Mutating a nanobody against a bacterial putative C-factor

The target is a putative C-factor from Bacteria: MQSLEEENVFTQFLINALGPLKIVKAFLPSLNTNAKLVFLTSKMGSVGDNNSGAYYGYRASKAALNAIAVSLARDLSPKGISVGIFHPGMVATQMTGGQGIPTIESARGLIERIESLNLNNSGKFFHQNGEELPW

The starting binder is a nanobody (VHH), numbered sequentially along the chain: QVQLQESGGGLVQAGGSLRLSCAASGSISRFFLMDWDRQAPGKQRELVATITTRGLPLYADSVKGRFTISRDNAKNTVYLQMNSLKPEDTAVYYCNAASFSRSGRRSDYWGQGTQVTVSS

Backbone model:
């Protein structure tokens, strides 16, 4: 709790939740029937999976993104547009110190999730590996 | 059932090049992904490169800039052009194709592999 600053929390909501919604709003008139909208979220945004606490802003902002994406899934279903809500896994990057799965493996898993995405599974929360995650 | 056959492996000096081919017994347009994986002795199999039905390539960081994956749907063949080869690239290279069954389960088809040996 030591480094919690309200401005940082607000910024995370702006970037992680509002930002994606604004992008959808801007592109919505240009979307074709049967388009797929995909949101990269995080397992850390799962309230049901949160055993470790902390990360208040990040967790909250990703949970907010999840809620926004579910609403879009419901609202856009009549237009034939499906919505994917995908956790990319813990990806090995310089930011993670090399911990996690290789970036190509995460990307391959996300491509598989996108390929399998349809109106029947629209608005569900999936890990890149195919596991359905708790909200 | 589609069968995959790799070819083009062999022995090459470091800095050299090889082109691997993966010929499918049927249309590759039905696969949403086609991959090259490799496995060195005593190591786990690793994903090296992948290509989508639309031709979008993705690469492991260890080979980016040196390897190029491509597909030729008319010939039902996927290629891996390997340039600037290093001894660390020594492995058996496997071709893989992925599709979904009618039940929505992922199905994978693997080739037998082709050996690539890079001498120092």
């Amino acid at each position: 709790m030591q480094s919690l600053e309200e401005e940082n929390v607000f910024t995370q909501f702006l970037i992680n939740a509002l930002g994606p919604l604004k992008i959808v709003k801007a592109f919505l008139p240009s979307l074709n029937t049967n388009a797929k909208l995909v949101f990269l979220t995080s397992k850390m945004g799962s309230v049901g999976d949160n055993n470790s606490g902390a990360y208040y802003g990040y967790r909250a902002s990703k949970a907010a993104l999840n809620a926004i994406a579910v609403s879009l899934a419901r609202d856009l279903s009549p237009k034939g547009i499906s919505v994917g809500i995908f956790h990319p896994g813990m990806v090995a990057t310089q930011m993670t110190g090399g911990q996690g799965i290789p970036t190509i493996e995460s990307a391959r898993g996300l491509i598989e999730r996108i390929e399998s995405l349809n109106l029947n599974n629209s608005g569900k929360f999936f890990h890149q590996n195919g596991e359905e995650l708790p909200w | 059932q589609v069968q995959l056959q790799e070819s083009g492996g062999g022995l090459v000096q470091a800095g050299g090049s090889l082109r691997l081919s993966c010929a499918a017994s049927g249309s590759i347009s039905r696969f949403f992904l086609m991959d090259w994986d490799r496995q060195a002795p005593g190591k786990q199999r690793e994903l090296v490169a992948t290509i989508t039905t639309r031709g979008l390539p993705l690469y492991a960081d260890s080979v980016k800039g040196r390897f190029t994956i491509s597909r030729d749907n008319a010939k039902n063949t996927v290629y891996l052009q390997m340039n600037s080869l290093k001894p660390e690239d020594t492995a058996v290279y496997y071709c893989n194709a992925a599709s979904f069954s009618r039940s929505g389960r992922r199905s994978d088809y693997w080739g037998q592999g082709t050996q690539v040996t890079v001498s120092s």

All structures and changes in binding described here were predicted by computation, and none was checked by experiment.

1. Given Leu58Trp/Phe100His, the variant was expected to fall far short of the parent sequence, here the starting nanobody, in binding the target. Binder Leu58 in CDR2 had rested on target Ile104, and Phe100 in CDR3 had lain against target Glu112, Glu115 and Ser116, all helical residues. The variant could not be placed reliably. Enlarging one packing side chain while making another smaller and more polar may have spoiled the fit.

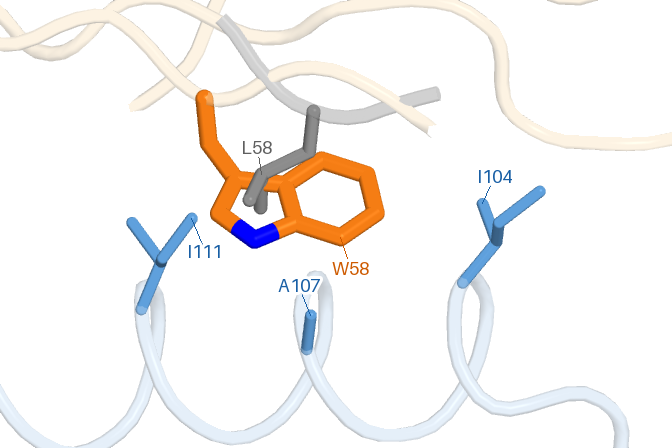
Leu58Trp beside target Ile104, Ala107 and Ile111, with the old side chain gray, the new one orange and target residues blue. Only one of the repeated predictions is pictured each time, with dashes for its possible hydrogen bonds; a bond that most other predictions lack is treated as absent in the text.

2. With Phe32Leu/Ala98Val/Ser99Arg/Arg106Lys, predicted binding improved. In CDR1, Phe32 had packed against target Glu112 and Glu115; leucine kept Glu115 and reached Ile111, a natural partner for an aliphatic side chain. In CDR3, Lys106 preserved the salt bridge to target Glu112 without the arginine's close approach to target Arg108, possibly easing repulsion. Binder Val98 only grazed the target, and Arg99 made no lasting contact. No mutation could be credited alone, and all four were carried forward.

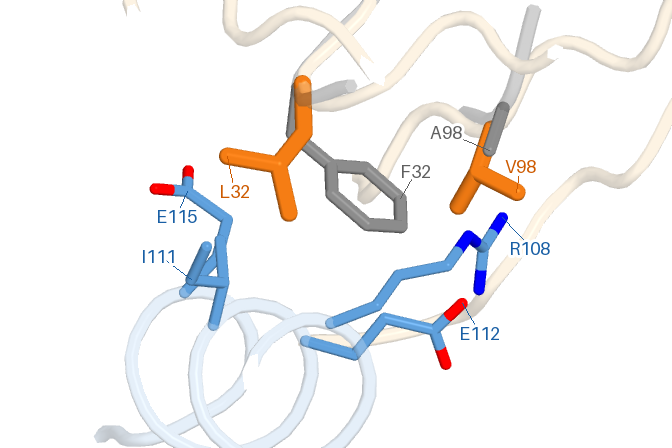
Phe32Leu/Ala98Val with target Arg108, Ile111, Glu112 and Glu115.

3. Following Thr52Val/Leu58Asp/Tyr59Trp/Ser103Thr, computed affinity decreased sharply from that of the parent sequence, which was kept. In CDR2, Leu58 had covered target Ile104, while Thr52 and Tyr59 had brushed target Ile111 and Ile104, respectively. Binder Ser103 had no steady partner. No dependable complex emerged, but a carboxylate is costly to bury against an isoleucine, making Asp58 a plausible cause.

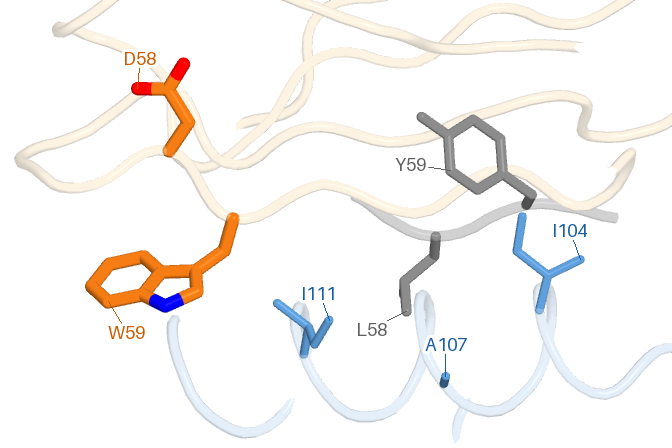
Leu58Asp/Tyr59Trp, laid onto the parent's pose, with target Ile104, Ala107 and Ile111.

4. Leu33Arg/Phe100Thr/Arg102His/Lys106His produced looser predicted binding than the parent sequence and was dropped. Arg33 in CDR1 gained a salt bridge to target Glu112, but gave up the leucine's contact with Ile111 and sat near the like charge of Arg108. In CDR3, Thr100 lost the aromatic ring's packing, His106 lost the lysine's salt bridge, and His102 merely skimmed target Asn129. The binder shifted, and the new ion pair apparently could not repay these losses.

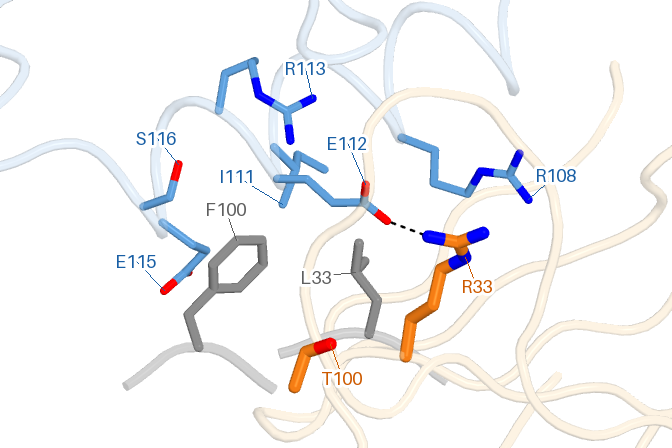
Leu33Arg/Phe100Thr with target Arg108, Ile111, Glu112, Arg113, Glu115 and Ser116.

5. Under Leu33Arg/Asp35Pro/Leu58Thr/Asn96Tyr, modelled affinity went down steeply, and the parent sequence stayed. Target Arg108 had been held by packing from binder Leu33, a salt bridge from Asp35 in CDR1 and a hydrogen bond from Asn96 in CDR3. All were replaced, as was the leucine on target Ile104. There was no trustworthy pose, though removing an acid and adding a base beside an arginine would probably be unfavorable.

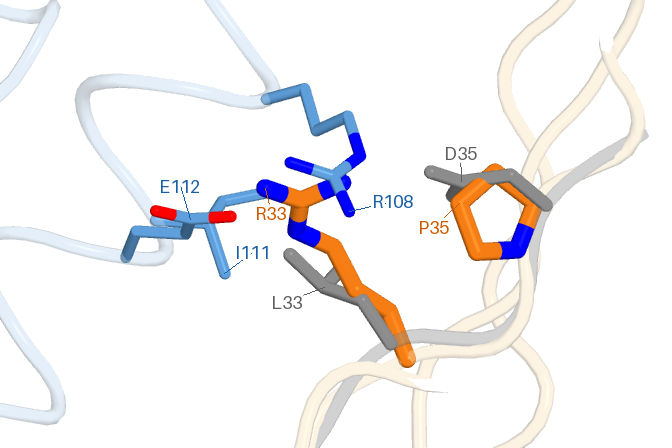
Leu33Arg/Asp35Pro, laid onto the parent's pose, with target Arg108, Ile111 and Glu112.

6. Predicted affinity after Gly104His/Ser107Ala was improved. Binder Gly104 in CDR3 had made no stable contact, whereas the histidine packed against target Glu131 and hydrogen-bonded to it, a suitable pairing of imidazole and carboxylate. Binder position 107 had no steady partner either way. The pose moved, bringing binder Thr50 onto target Arg108 and Leu58 onto target Ala107 and Ile111, at the cost of some CDR1 packing. The histidine seemed the likelier contributor, and both mutations entered the parent sequence.

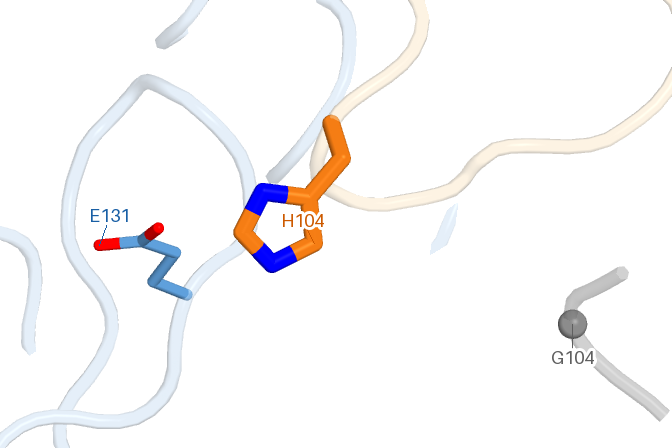
Gly104His with target Glu131, the old binder laid onto the new pose.

7. Given Arg99Ser/Ser101Asp/His104Gly/Arg105Asp, the variant was expected to bind less well than the parent sequence and was set aside. Binder Ser101 had hydrogen-bonded to target Glu112 and Arg113; aspartate did neither, and the return to glycine removed the contact with target Glu131. Neither replaced arginine had a steady partner, but making CDR3 so much more negative may have been a poor match for the target's glutamates.

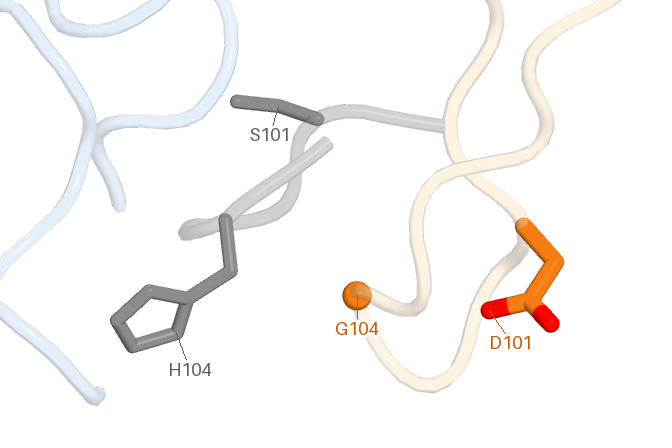
Ser101Asp/His104Gly, the old binder laid onto the new pose, with no target residue close enough to draw.

8. With Thr53Tyr/Asn96Gln/Ser101Leu/His104Arg, predicted binding suffered, leaving the parent sequence in place. Binder Leu101 lost the serine's hydrogen bonds, and Arg104 failed to engage target Glu131 despite its complementary charge. Tyr53 in CDR2 lost a faint contact with target Glu115, while Gln96, like the asparagine, only brushed target Arg108. The missing polar contacts of CDR3 were the likeliest explanation.

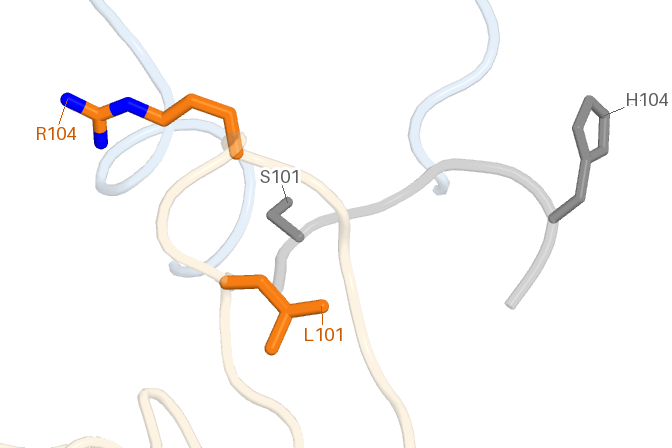
Ser101Leu/His104Arg, the old binder laid onto the new pose, with no target residue in drawing range.

9. Following Asp35Tyr/Tyr59Val, computed affinity decreased relative to the parent sequence, and neither mutation was kept. Binder Tyr35 still lay against target Arg108 but, being neutral, could not replace the aspartate's salt bridge. Position 59 stayed at the fringe of target Ile104. This pointed to the lost charge pair, although other contacts also went, including the hydrogen bond from binder Ser101 to target Glu112.

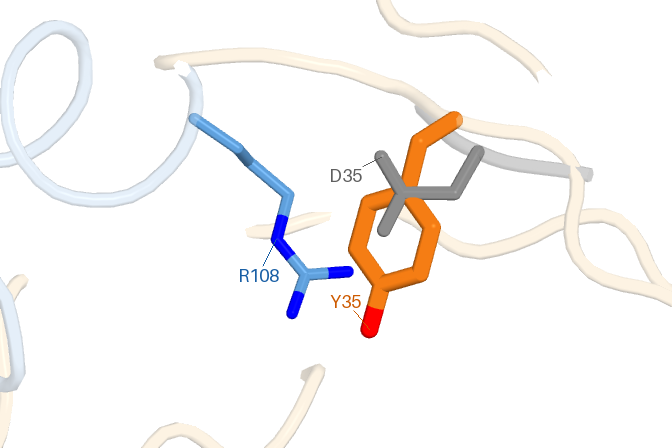
Asp35Tyr with target Arg108.

10. Leu33Phe/Asp35Ser/Leu58Phe/Ser103Thr produced much looser modelled binding than the parent sequence and was discarded. Binder Ser35 lost the salt bridge to target Arg108, and Thr103 lost the serine's packing against target Gly130 and Glu131. In a shifted pose, Phe33 added target Ile111, while Phe58 kept target Ile104 and Ile111 but lost Ala107. The larger hydrophobic side chains apparently could not compensate for the lost polar interactions.

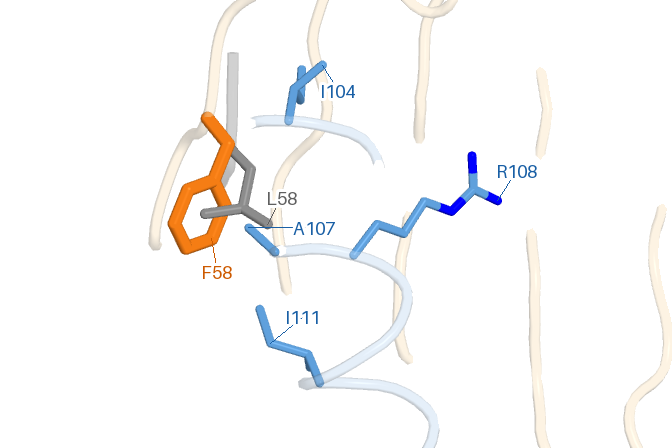
Leu58Phe with target Ile104, Ala107, Arg108 and Ile111.

11. Under Thr52Val/Arg54Asn, predicted affinity went down, so the parent sequence stood. Local contacts did not explain this: binder position 52 only grazed target Ile111 before and after, and position 54, also in CDR2, had no steady partner. The effect may have been indirect, since the pose moved and binder Thr50, Leu58 and Ser101 each lost an interaction.

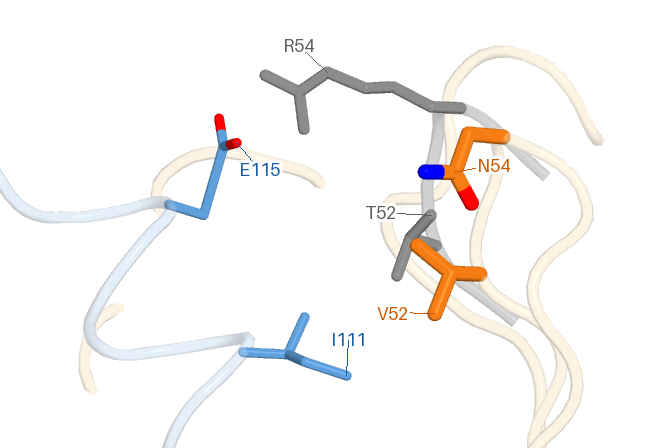
Thr52Val/Arg54Asn with target Ile111 and Glu115.

12. Computed affinity after Leu33Met/Leu58Ile/Ser101Thr/Ser103Glu was reduced, and the parent sequence was retained. Binder Met33 added a contact with target Ile111, but Ile58 held only target Ile104, losing Ala107 and Ile111. Thr101 and Glu103 made none of the contacts the CDR3 serines had made. Even the conservative swaps changed side-chain shape, and the new glutamate may also have been unwelcome near target Glu131.

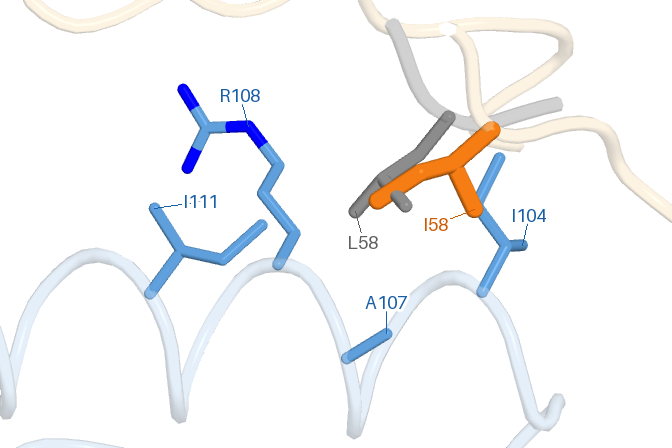
Leu58Ile with target Ile104, Ala107, Arg108 and Ile111.

13. Given Asp35Lys/Arg54Tyr/Leu58Tyr/Tyr59Lys, the variant was expected to trail the parent sequence by a wide margin in binding and was not kept. It had no reliable pose, so only the old contacts offered clues. Binder Lys35 reversed the charge facing target Arg108, probably turning attraction into repulsion. Tyr58 put a larger, partly polar ring where leucine had fitted against target Ile104, Ala107 and Ile111.

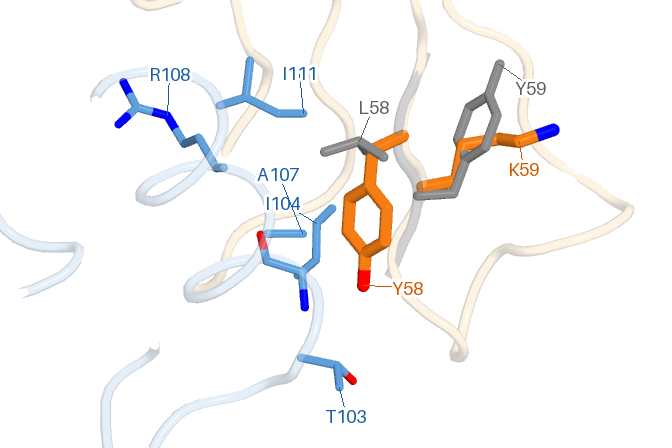
Leu58Tyr/Tyr59Lys, laid onto the parent's pose, with target Thr103, Ile104, Ala107, Arg108 and Ile111.

14. With Thr50Trp/Ser101Tyr, predicted binding suffered badly, and the parent sequence was unchanged. Both original side chains were small and close to the target: Thr50 in CDR2 against target Arg108, and Ser101 hydrogen-bonded to target Glu112 and Arg113. Large aromatic rings may not have had room, though no credible complex was available to confirm crowding at either site.

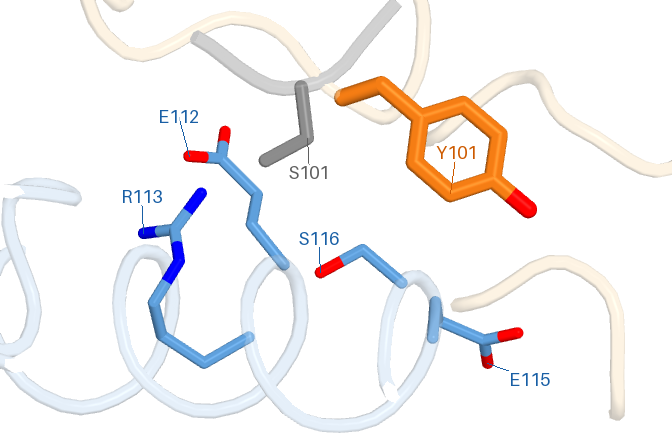
Ser101Tyr with target Glu112, Arg113, Glu115 and Ser116.

15. Following Arg54Leu/Ser103Phe, modelled affinity decreased greatly from that of the parent sequence, and the pair was dropped. Binder Phe103 did not take over the serine's packing on target Gly130 and Glu131, and as the pose shifted, binder Ser101 came off target Glu112. The ring may have displaced CDR3. Position 54 remained without steady contact, although losing its positive charge could also have mattered.

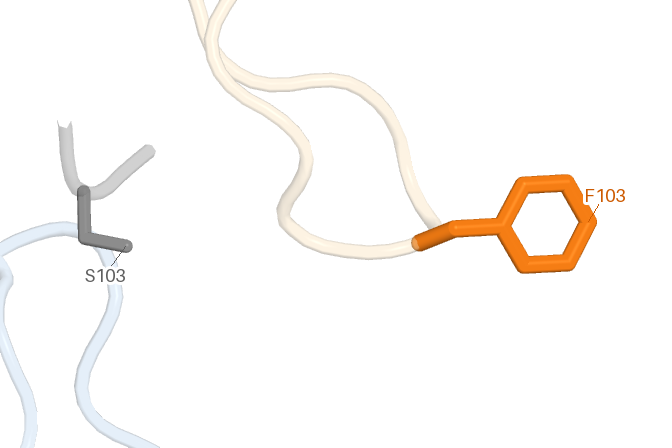
Ser103Phe, the old binder laid onto the new pose, with no target residue near enough to show.

16. Thr52Val/Thr53Arg/Pro57Leu/Asp108Glu produced tighter predicted binding than the parent sequence. Binder Thr53 had scarcely reached target Glu115, whereas the longer, positive arginine formed a salt bridge with it. Val52 now packed against target Ile111, Leu57 had no steady partner, and binder Glu108 lightly touched target Arg108. Binder Leu32 settled onto target Ile111, Glu112 and Glu115, while Leu33, Thr50 and Leu58 gave up some packing. Since Thr52Val had also appeared in the weaker variant of trial 11, the salt bridge was the more persuasive explanation, though it was not isolated. All four mutations were carried forward.

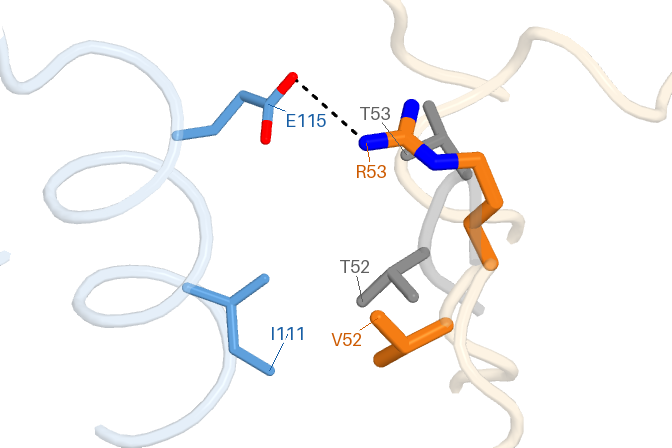
Thr52Val/Thr53Arg with target Ile111 and Glu115.

17. Under Leu32Ala/Asp35Leu/Leu58Ile/Asn96Thr, computed affinity went far down, and the parent sequence was kept. Binder Leu35 touched target Arg108 without pairing its charge, and Leu33 and Thr96 no longer contacted that arginine. The short Ala32 kept only target Glu115. Ile58 preserved the leucine's contacts with target Ile104 and Ala107, so the damage more probably arose in CDR1.

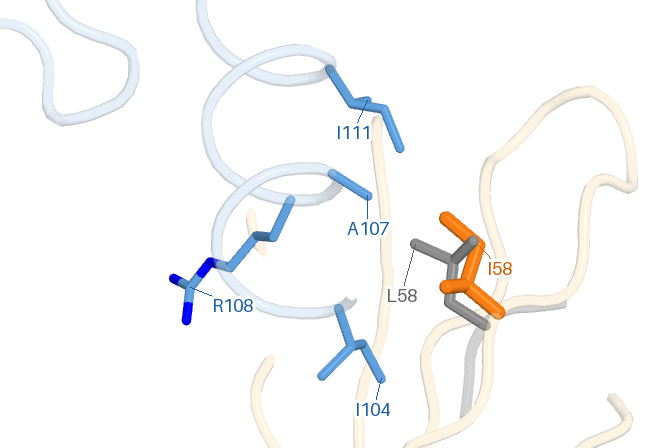
Leu58Ile beside target Ile104, Ala107, Arg108 and Ile111.

18. Predicted affinity after Leu32His/Leu33Tyr/Val52Asn/Glu108Gly was reduced relative to the parent sequence, and the set was dropped. Binder His32 barely reached target Glu112, and Asn52 traded packing on target Ile111 for a hydrogen bond to Glu115. Tyr33 added target Glu112, while binder Gly108 made no steady contact. The pose shifted, breaking the salt bridge from binder Arg53 and removing part of the Phe100 packing. Polar side chains seemed poor replacements for the aliphatic pair on target Ile111.

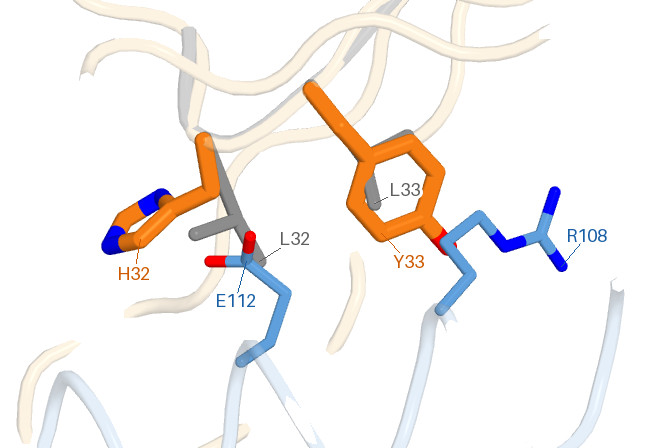
Leu32His/Leu33Tyr with target Arg108 and Glu112, the old binder laid onto the new pose.

The best design overall came from trial 16 and combined the mutations of trials 2, 6 and 16. It had a confidently modelled interface and was predicted to bind far better than the starting nanobody.

Its sequence: QVQLQESGGGLVQAGGSLRLSCAASGSISRFLLMDWDRQAPGKQRELVATIVRRGLLLYADSVKGRFTISRDNAKNTVYLQMNSLKPEDTAVYYCNAVRFSRSHRKAEYWGQGTQVTVSS

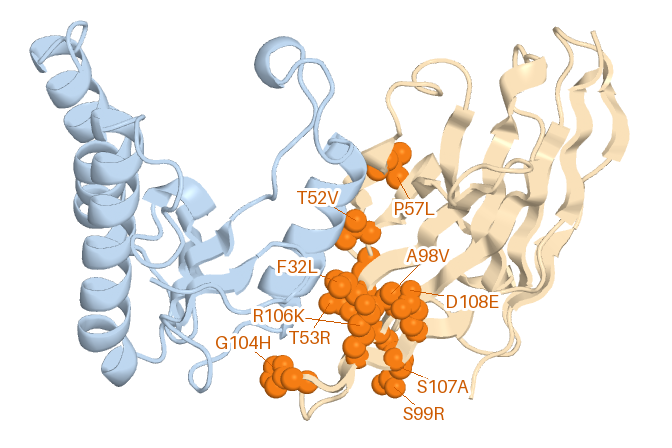
The final complex, with the target pale blue, the binder pale orange and side chains that differ from the start as orange spheres.

Against this target, the predictions favor a binder that covers the hydrophobic helical strip of Ile104, Ala107 and Ile111 and pairs the charges beside it. Medium-sized aliphatic side chains suited the strip: binder Leu58 and framework Leu47 on target Ile104, and Leu32 and Val52 on target Ile111. For the charges, they favor an acid at binder position 35 facing target Arg108, with Leu33 packed alongside, and bases at 106 and 53 facing target Glu112 and Glu115, respectively. The ring of binder Phe100 covered target Glu112, Glu115 and Ser116. Binder His104 supplied a hydrogen bond, although its partner changed from target Glu131 to the loop residue Asn118 in the final model, making its exact role less certain.

The predictions argue against replacing binder Asp35 or Leu58, since every variant that did so fared worse. They also disfavor smaller polar residues in place of Phe100, arginine at 33, and bulky or acidic replacements for the serines at 101 and 103. Every trial changed several residues at once, so these preferences are inferences from recurring patterns. What they favor most consistently is keeping the salt bridge to target Arg108 and the leucine on target Ile104, then adding complementary contacts around them.